Student: Here is the starting design, a 72-residue minibinder: DDDDEDNDELFSLARKSKSPEVRRVLSGLFNAFQMFLSVDGDSDDDDEIIEKIRKLFKKLMKQLRKAVRAEQ

Its target is 2-hydroxychromene-2-carboxylate isomerase from Alphaproteobacteria: MKLELFFDCSSPWSYLAFEQAPSVAAELGLDLVYRPVLVGGVFNAVNRSVYDMRENVPSKMAWVAKDLSDWSRATGLAIRFPPPVFPVNSAKAMRACLLLEERGALVAFARAACEAYWARGEDISQEAVLAALCRSIGVDPDTVLPQLGSELWRIRLRANVEELIGRGGFGVPTFFLERDDIYFGVDRLPMIREAVGRARSSGDIR

The predicted pose of the binder on its target:
Amino acid sequence: MKLELFFDCSSPWSYLAFEQAPSVAAELGLDLVYRPVLVGGVFNAVNRSVYDMRENVPSKMAWVAKDLSDWSRATGLAIRFPPPVFPVNSAKAMRACLLLEERGALVAFARAACEAYWARGEDISQEAVLAALCRSIGVDPDTVLPQLGSELWRIRLRANVEELIGRGGFGVPTFFLERDDIYFGVDRLPMIREAVGRARSSGDIR
Amino acid sequence: DDDDEDNDELFSLARKSKSPEVRRVLSGLFNAFQMFLSVDGDSDDDDEIIEKIRKLFKKLMKQLRKAVRAEQ
């Protein structure tokens, strides 16, 4: 049974999902598949209402900050919000995740990038930072960094964004259980556990 | 700035505030955050846009600290 996680390192809730999903997947025997995206591409395509400020209340920013503080305390993950360099262009980091997937290094790199940005406040848009992250996981940055501007990785990252949209996604983190059982947000992991339990009790093993 | 290290307390105080200035700055911060979410990262021009949003966000954070302190 497959669980897909669409994520962007520029999202602190993607970072929380990235850190919490592996234990849930291991508990349930799920094949956890990581799908790098750029969340800005998703919002521009299908969720333009996020830009309509006529009905936004001033409290939404304070809620975001409180929510992240609560999650940081509950999980023990260090999350600085806003980090000293905020916002960040995560495009190079996310393309590096795609490149490193073929080498089995996506998870290690994405974790290092999220920790560098959210916990330590490092600017993950900078190639010097990305090079240090590559070294920290035993990857030669000279085999990665020169490729991050290439059209191949831009197209593949855009294809992941288009796939997320086509499957009904509208932000990150987004999970899909199996083909198209969609869950939006890190706080949906308990619902994924319930859905797997229901499928197994019904004898839906095909 | 050294003030970045106590943001949890700052936002806790701002959340409880009835000050129109605090609420206006929070709305401005949320708008800047949403402007960032609209950047798709597909263009070299995106770095310039993100840097402008960084400067705006930093300015608004300074204004928030001042407005919250004025209430203390």

How does the binder sit?

Tutor: The structures and binding effects we discuss are all predictions, not experimental observations. Helix 1 rests F11 against target A65 and P82. Helix 2 runs from target P58 and M61 toward F43, and the following loop pairs D42 with target R158. Helix 3 covers the target loop around P87, with binder F57 against target M61, P82 and F86.

Student: What does F30->W + Q34->M do in the binder?

Tutor: Computed binding goes up, and this mutant becomes the running best. In helix 2, W30 keeps the phenylalanine's contacts with target K60 and M61 but leaves N56. Position 34 switches from target M53 to F43. A broader ring and a nonpolar methionine plausibly suit these greasy side chains, though neither substitution is tested alone.

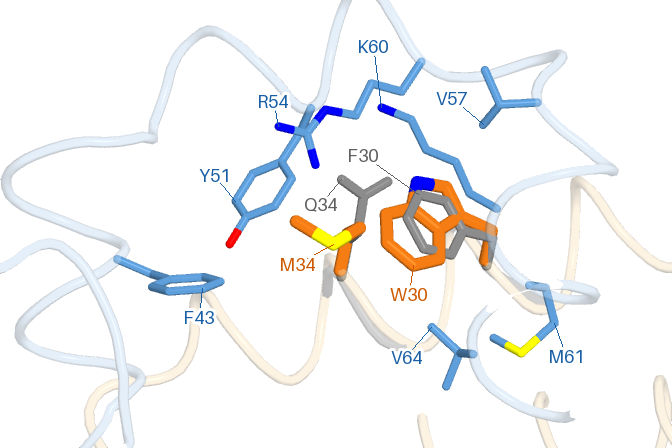
F30->W + Q34->M near target F43, K60 and M61, with old side chains gray, new ones orange and target residues blue. Dashes in these pictures mark polar contacts in a single prediction; only those that persist from model to model count as bonds in the text.

Student: What about adding S38->N + R54->Q?

Tutor: The pair is predicted to be beneficial and carries forward. In helix 2, position 38 loses a backbone hydrogen bond to target N44 and only grazes that area. In helix 3, Q54 keeps the hydrogen bond to target P87's backbone but gives up the arginine's salt bridge with target D123. Binder L37 gains target V39, yet the changes are mostly losses and don't readily explain the improvement.

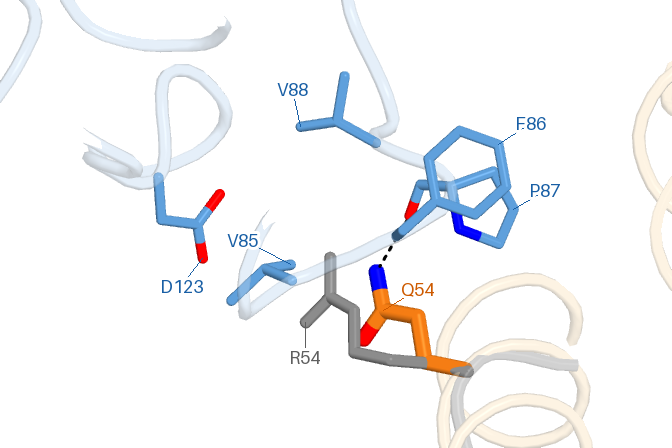
R54->Q beside target V85, P87 and D123.

Student: And F36->Y + D40->S?

Tutor: This is predicted to be neutral, so the running best stands. On helix 2, Y36 stays against target P87 and adds hydrogen bonds to target S10 and the V88 backbone. Loop residue 40 remains marginal, and binder L37 loses target V39. The new bonds may only repay the cost of taking a hydroxyl out of water.

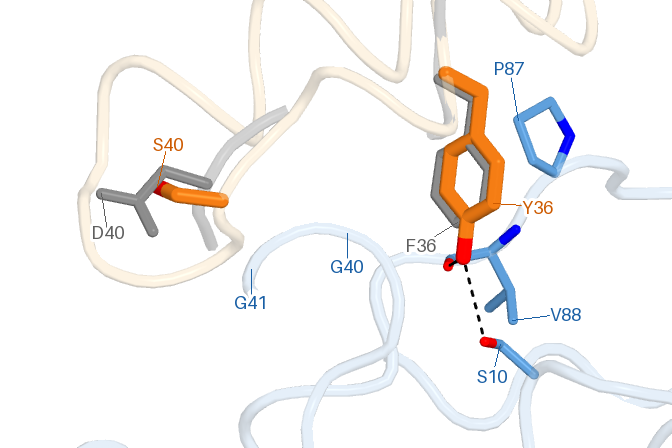
F36->Y + D40->S with target S10, G41, P87 and V88.

Student: How does R23->F + L26->V fare?

Tutor: Computed binding goes down sharply. Both helix 2 positions still meet target P58, and V26 also reaches target M61. However, binder S27 loses its hydrogen bond to target V57's backbone, while binder F33 and L37 lose target M61 and V39, respectively. Valine is a poorer helix former than leucine and may disturb how this helix lies.

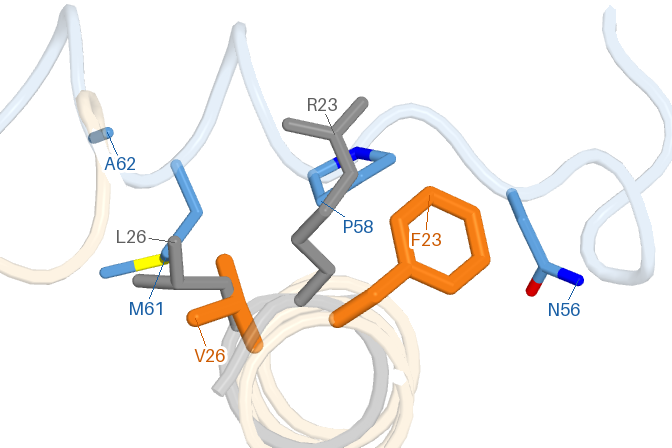
R23->F + L26->V near target P58 and M61.

Student: What happens with L26->F + D46->S?

Tutor: It is predicted to be deleterious. F26 extends from target P58 to M61 and A62, and S46 in helix 3 turns a glancing contact with target N89 into a hydrogen bond. Meanwhile, binder S27 and W30 lose their hold on target V57, and binder F33 leaves target M61. The larger ring may gain its contacts at its neighbors' expense.

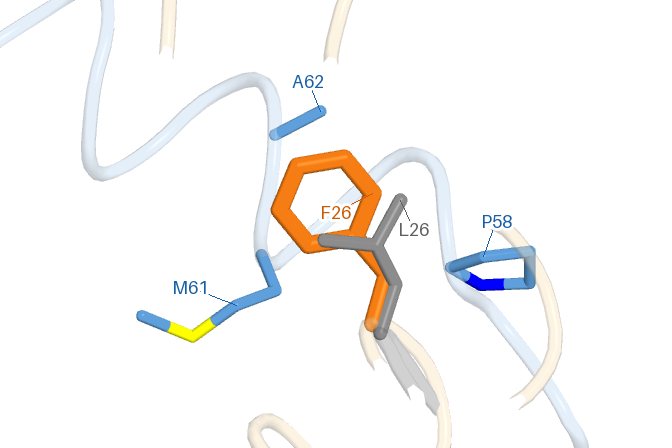
L26->F beside target P58, M61 and A62.

Student: And L29->Q + D42->Q?

Tutor: Computed binding goes up, and both join the running best. Q29 in helix 2 lies against target M61, as leucine does. In the loop, Q42 trades the salt bridge with target R158 for packing against target L38 and R154, plus hydrogen bonds to target R95 and R154. Binder D44 loses its salt bridge to target R154. An amide both donates and accepts hydrogen bonds, which may suit this site better than an acid does.

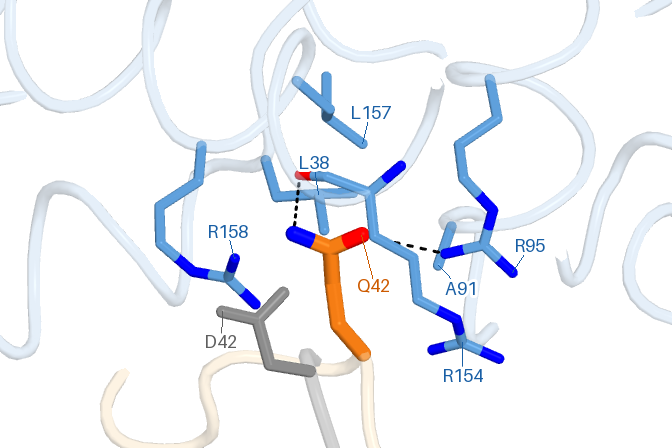
D42->Q among target L38, R95, R154 and R158.

Student: What about Q42->M + Q54->M + F57->Y?

Tutor: This mutant is predicted to be strongly deleterious. It cannot be placed reliably on the target, so its contacts are unknown. Methionine cannot reproduce the glutamines' side-chain hydrogen bonding, and tyrosine brings a hydroxyl to a position facing nonpolar target M61, P82 and F86. Any of these could contribute.

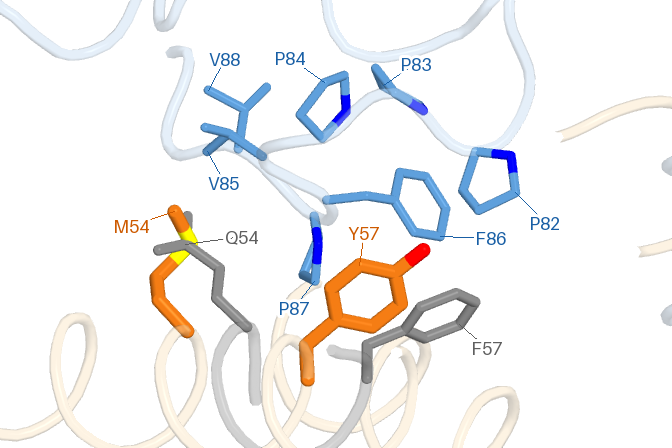
Q54->M + F57->Y with target P82, V85, F86 and P87.

Student: What does F11->I + F33->L do?

Tutor: Computed binding falls steeply. In helix 1, F11 spans target M61, A65 and P82, whereas I11 reaches only A65. In helix 2, L33 retains target F86, but binder S27 and G41 lose hydrogen bonds. The smaller side chains probably fill this surface less well than the rings.

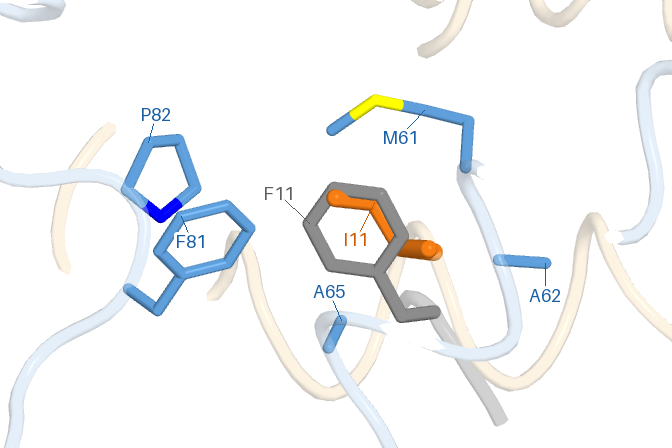
F11->I near target M61, A65 and P82.

Student: And L37->V + I50->M?

Tutor: The pair is predicted to be strongly deleterious. V37 in helix 2 keeps target F43 but no longer reaches V39. M50 in helix 3 spreads from target N89 to P87 and V88, while binder F11, S27 and M35 all lose contacts. Leucine's reach may matter, although the methionine could share the blame.

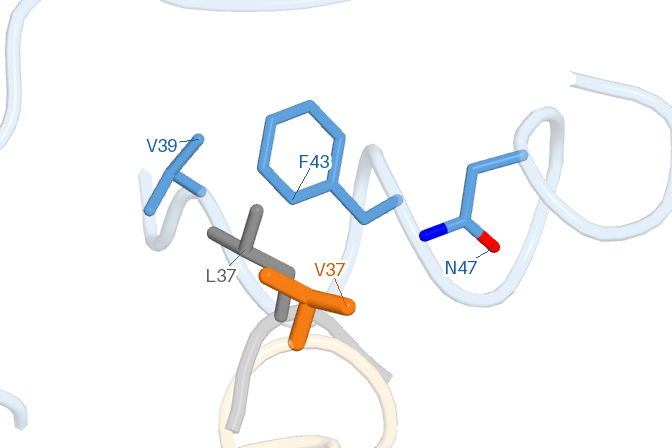
L37->V beside target V39 and F43.

Student: How about N7->V + M35->S?

Tutor: Computed binding goes down. N7 in helix 1 hydrogen-bonds to target F81's backbone, which a valine side chain cannot do. In helix 2, the short serine gives up methionine's contact with target M53, and binder N31 loses that partner too. Both substitutions remove an interaction without supplying a replacement.

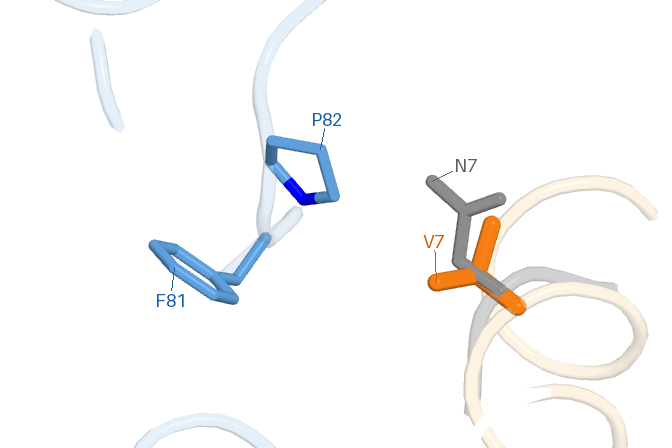
N7->V next to target F81 and P82.

Student: What follows from W30->F + M34->Q + Q42->D?

Tutor: Restoring these starting residues lowers computed binding greatly. F30 lacks tryptophan's contact with target V57, and Q34 only brushes target F43. D42 regains the salt bridge with target R158 but loses target L38 and the hydrogen bond to target R95. This supports the earlier substitutions as a group without separating their contributions.

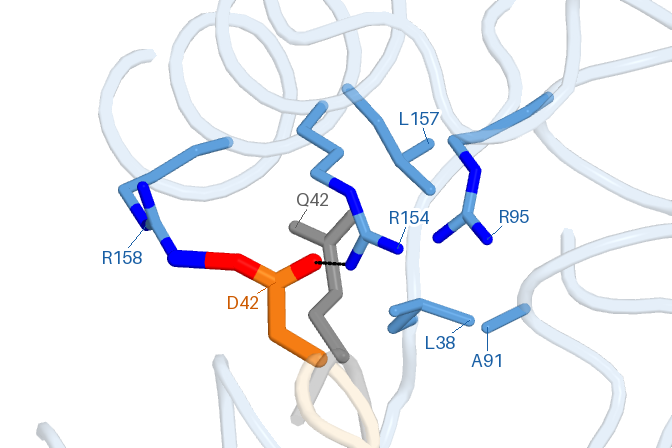
Q42->D among target L38, R95, R154 and R158.

Student: And R23->K + Q42->E?

Tutor: It is predicted to be deleterious. K23 meets target P58 just as arginine does. E42 behaves like aspartate, pairing with target R158 while losing glutamine's packing and its bond to target R95. Since glutamate matches glutamine in length, the amide itself seems important, though an effect of lysine isn't excluded.

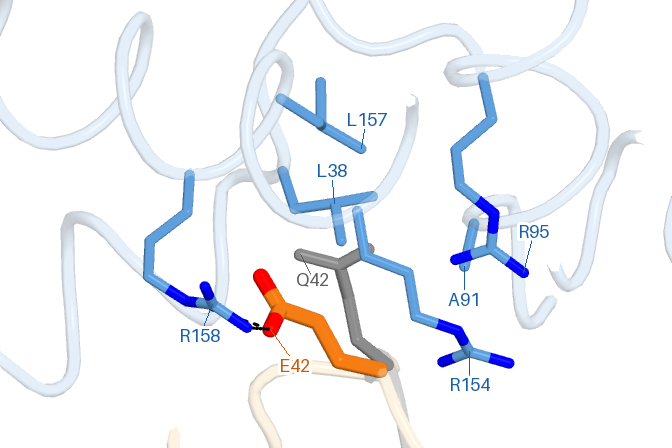
Q42->E with target R95, R154 and R158.

Student: What about D4->W + Q29->L + D40->Y?

Tutor: Computed binding drops. Near the binder's N terminus, W4 replaces a salt bridge to target R80 with broad packing around it. L29 still meets target M61, and Y40 settles against target L38, G40 and N89, hydrogen-bonding to S90. But the binder shifts, and its W30, M35 and L37 lose contacts. Accommodating bulky loop residues may pull helix 2 out of place.

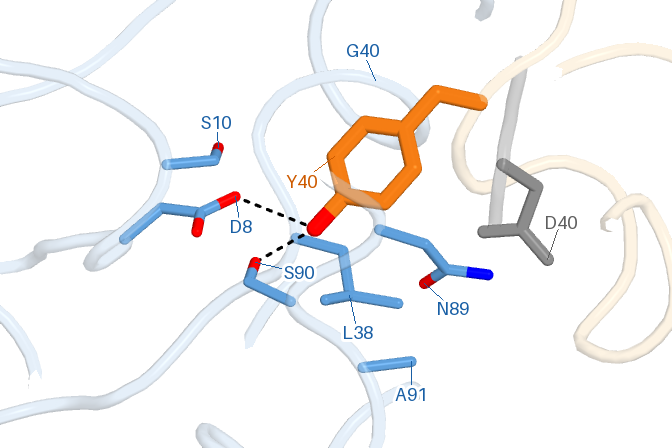
D40->Y near target L38, G40, N89 and S90.

Student: How does E5->I + F33->Y + D40->E fare?

Tutor: It is predicted to be beneficial and becomes the running best. Y33 keeps target F86 and adds P87. Where aspartate only skims the surface, E40 rests on target G41 and forms a salt bridge with target R158, plausibly thanks to its extra length. Position 5 makes no lasting target contact before or after, so contacts suggest no role for it.

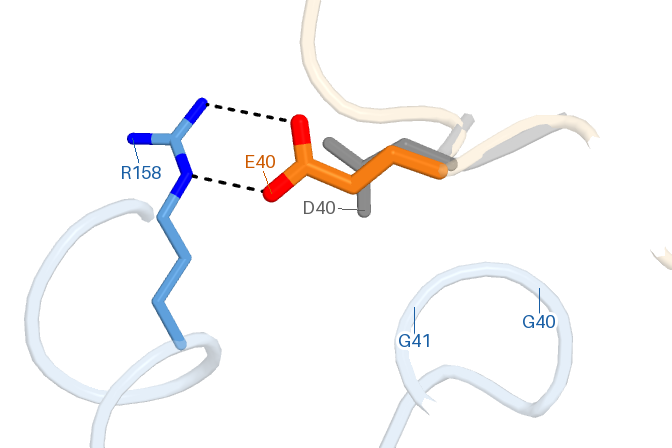
D40->E beside target G40, G41 and R158.

Student: And S43->N + F57->Y?

Tutor: Computed binding goes far down. Loop residue 43 loses a faint contact with target R154. In helix 3, Y57 keeps target P82 and F86 but leaves target M61. Binder E40 also loses its salt bridge and sits near the like-charged target D8. Both mutants containing Y57 fare badly, suggesting that the hydroxyl is unwelcome, though neither isolates it.

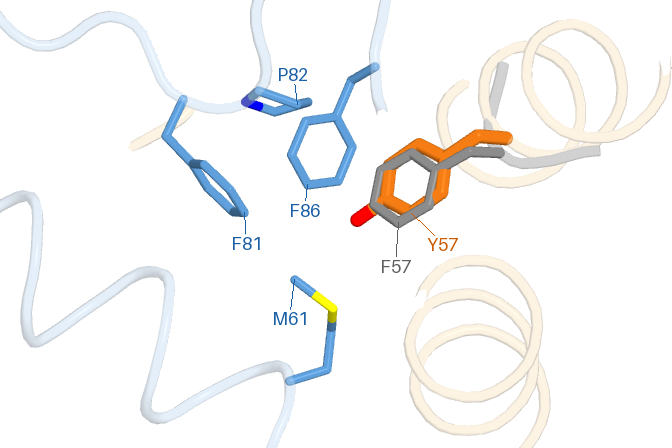
F57->Y with target M61, P82 and F86.

Student: What does M35->P + K58->R do?

Tutor: This is predicted to be strongly deleterious. In the running best, these positions only graze target M53 and P84, respectively, and both contacts vanish. Proline lacks the backbone hydrogen a helix needs, so it probably distorts helix 2. That would fit the contacts lost along it, at binder L26, Y33 and L37.

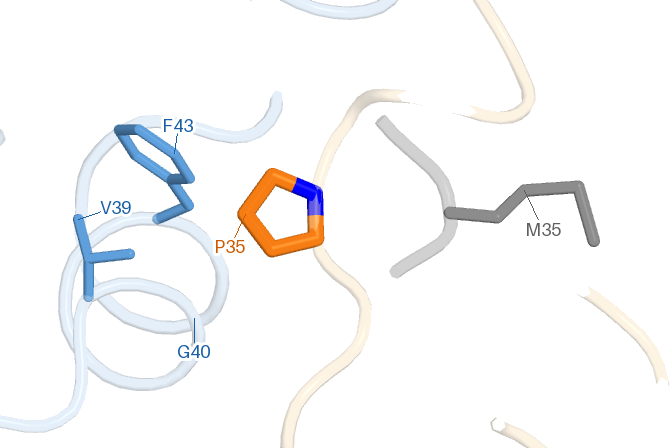
M35->P near target V39, G40 and F43, with the old binder laid onto the new pose.

Student: And F11->H + L37->F + I50->W?

Tutor: Computed binding goes down by a large margin. H11 gains target F81 but loses target M61 and P82. F37 adds contacts with target G40, N44 and Y51, and W50 adds target V88. However, binder E40 loses its salt bridge and approaches target D8, while binder Q42 leaves target L38. The added bulk may displace the binder's loop, and histidine may be too polar for its site.

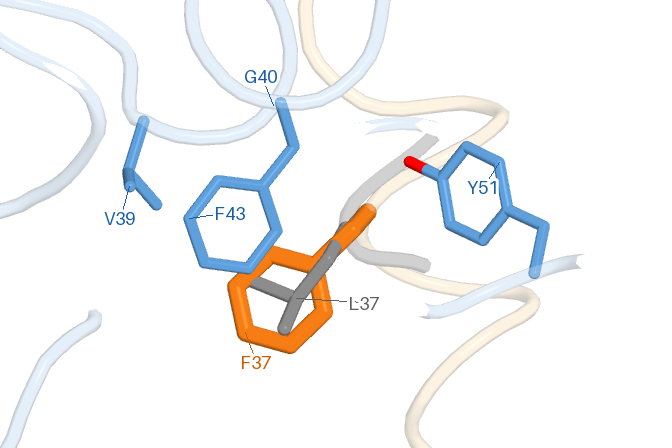
L37->F among target V39, G40, F43 and Y51.

Student: Which design is best overall?

Tutor: It carries E5->I + L29->Q + F30->W + F33->Y + Q34->M + S38->N + D40->E + D42->Q + R54->Q. Its computed binding is far better than the starting design's, and its interface is predicted with confidence.

Its sequence is: DDDDIDNDELFSLARKSKSPEVRRVLSGQWNAYMMFLNVEGQSDDDDEIIEKIQKLFKKLMKQLRKAVRAEQ

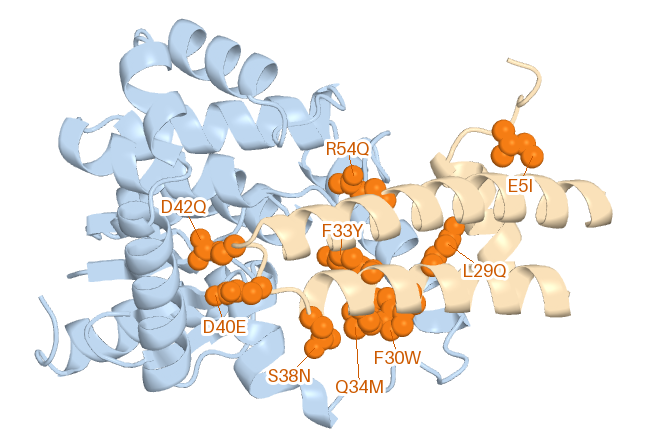
The final complex, with the target pale blue, the binder pale orange and side chains that differ from the start as orange spheres.

Student: What does this target want from a binder?

Tutor: The predictions favor a nonpolar core, although substitutions come in groups, so individual preferences are inferences. Binder F11, W30 and F57 surround target M61, and binder Y33 and F36 lie along the target loop around P87. Medium-sized hydrophobic side chains suit helix 2, with L26 at target P58, L37 at target V39 and F43, and M34, in the final complex, at target Y51.

Around that core, they favor well-placed polar groups. The amides of binder N7 and Q54 bond to the target's backbone, Q42 engages target R95 and R154, and the acid that pairs with target R158 is better placed at binder position 40 than at 42.

They disfavor proline within helix 2, tyrosine at binder position 57, smaller or more polar replacements for binder F11, and either valine or phenylalanine at binder positions 26 and 37. Extra bulk is also worth avoiding where it gains local contacts while loosening the rest of the modelled interface.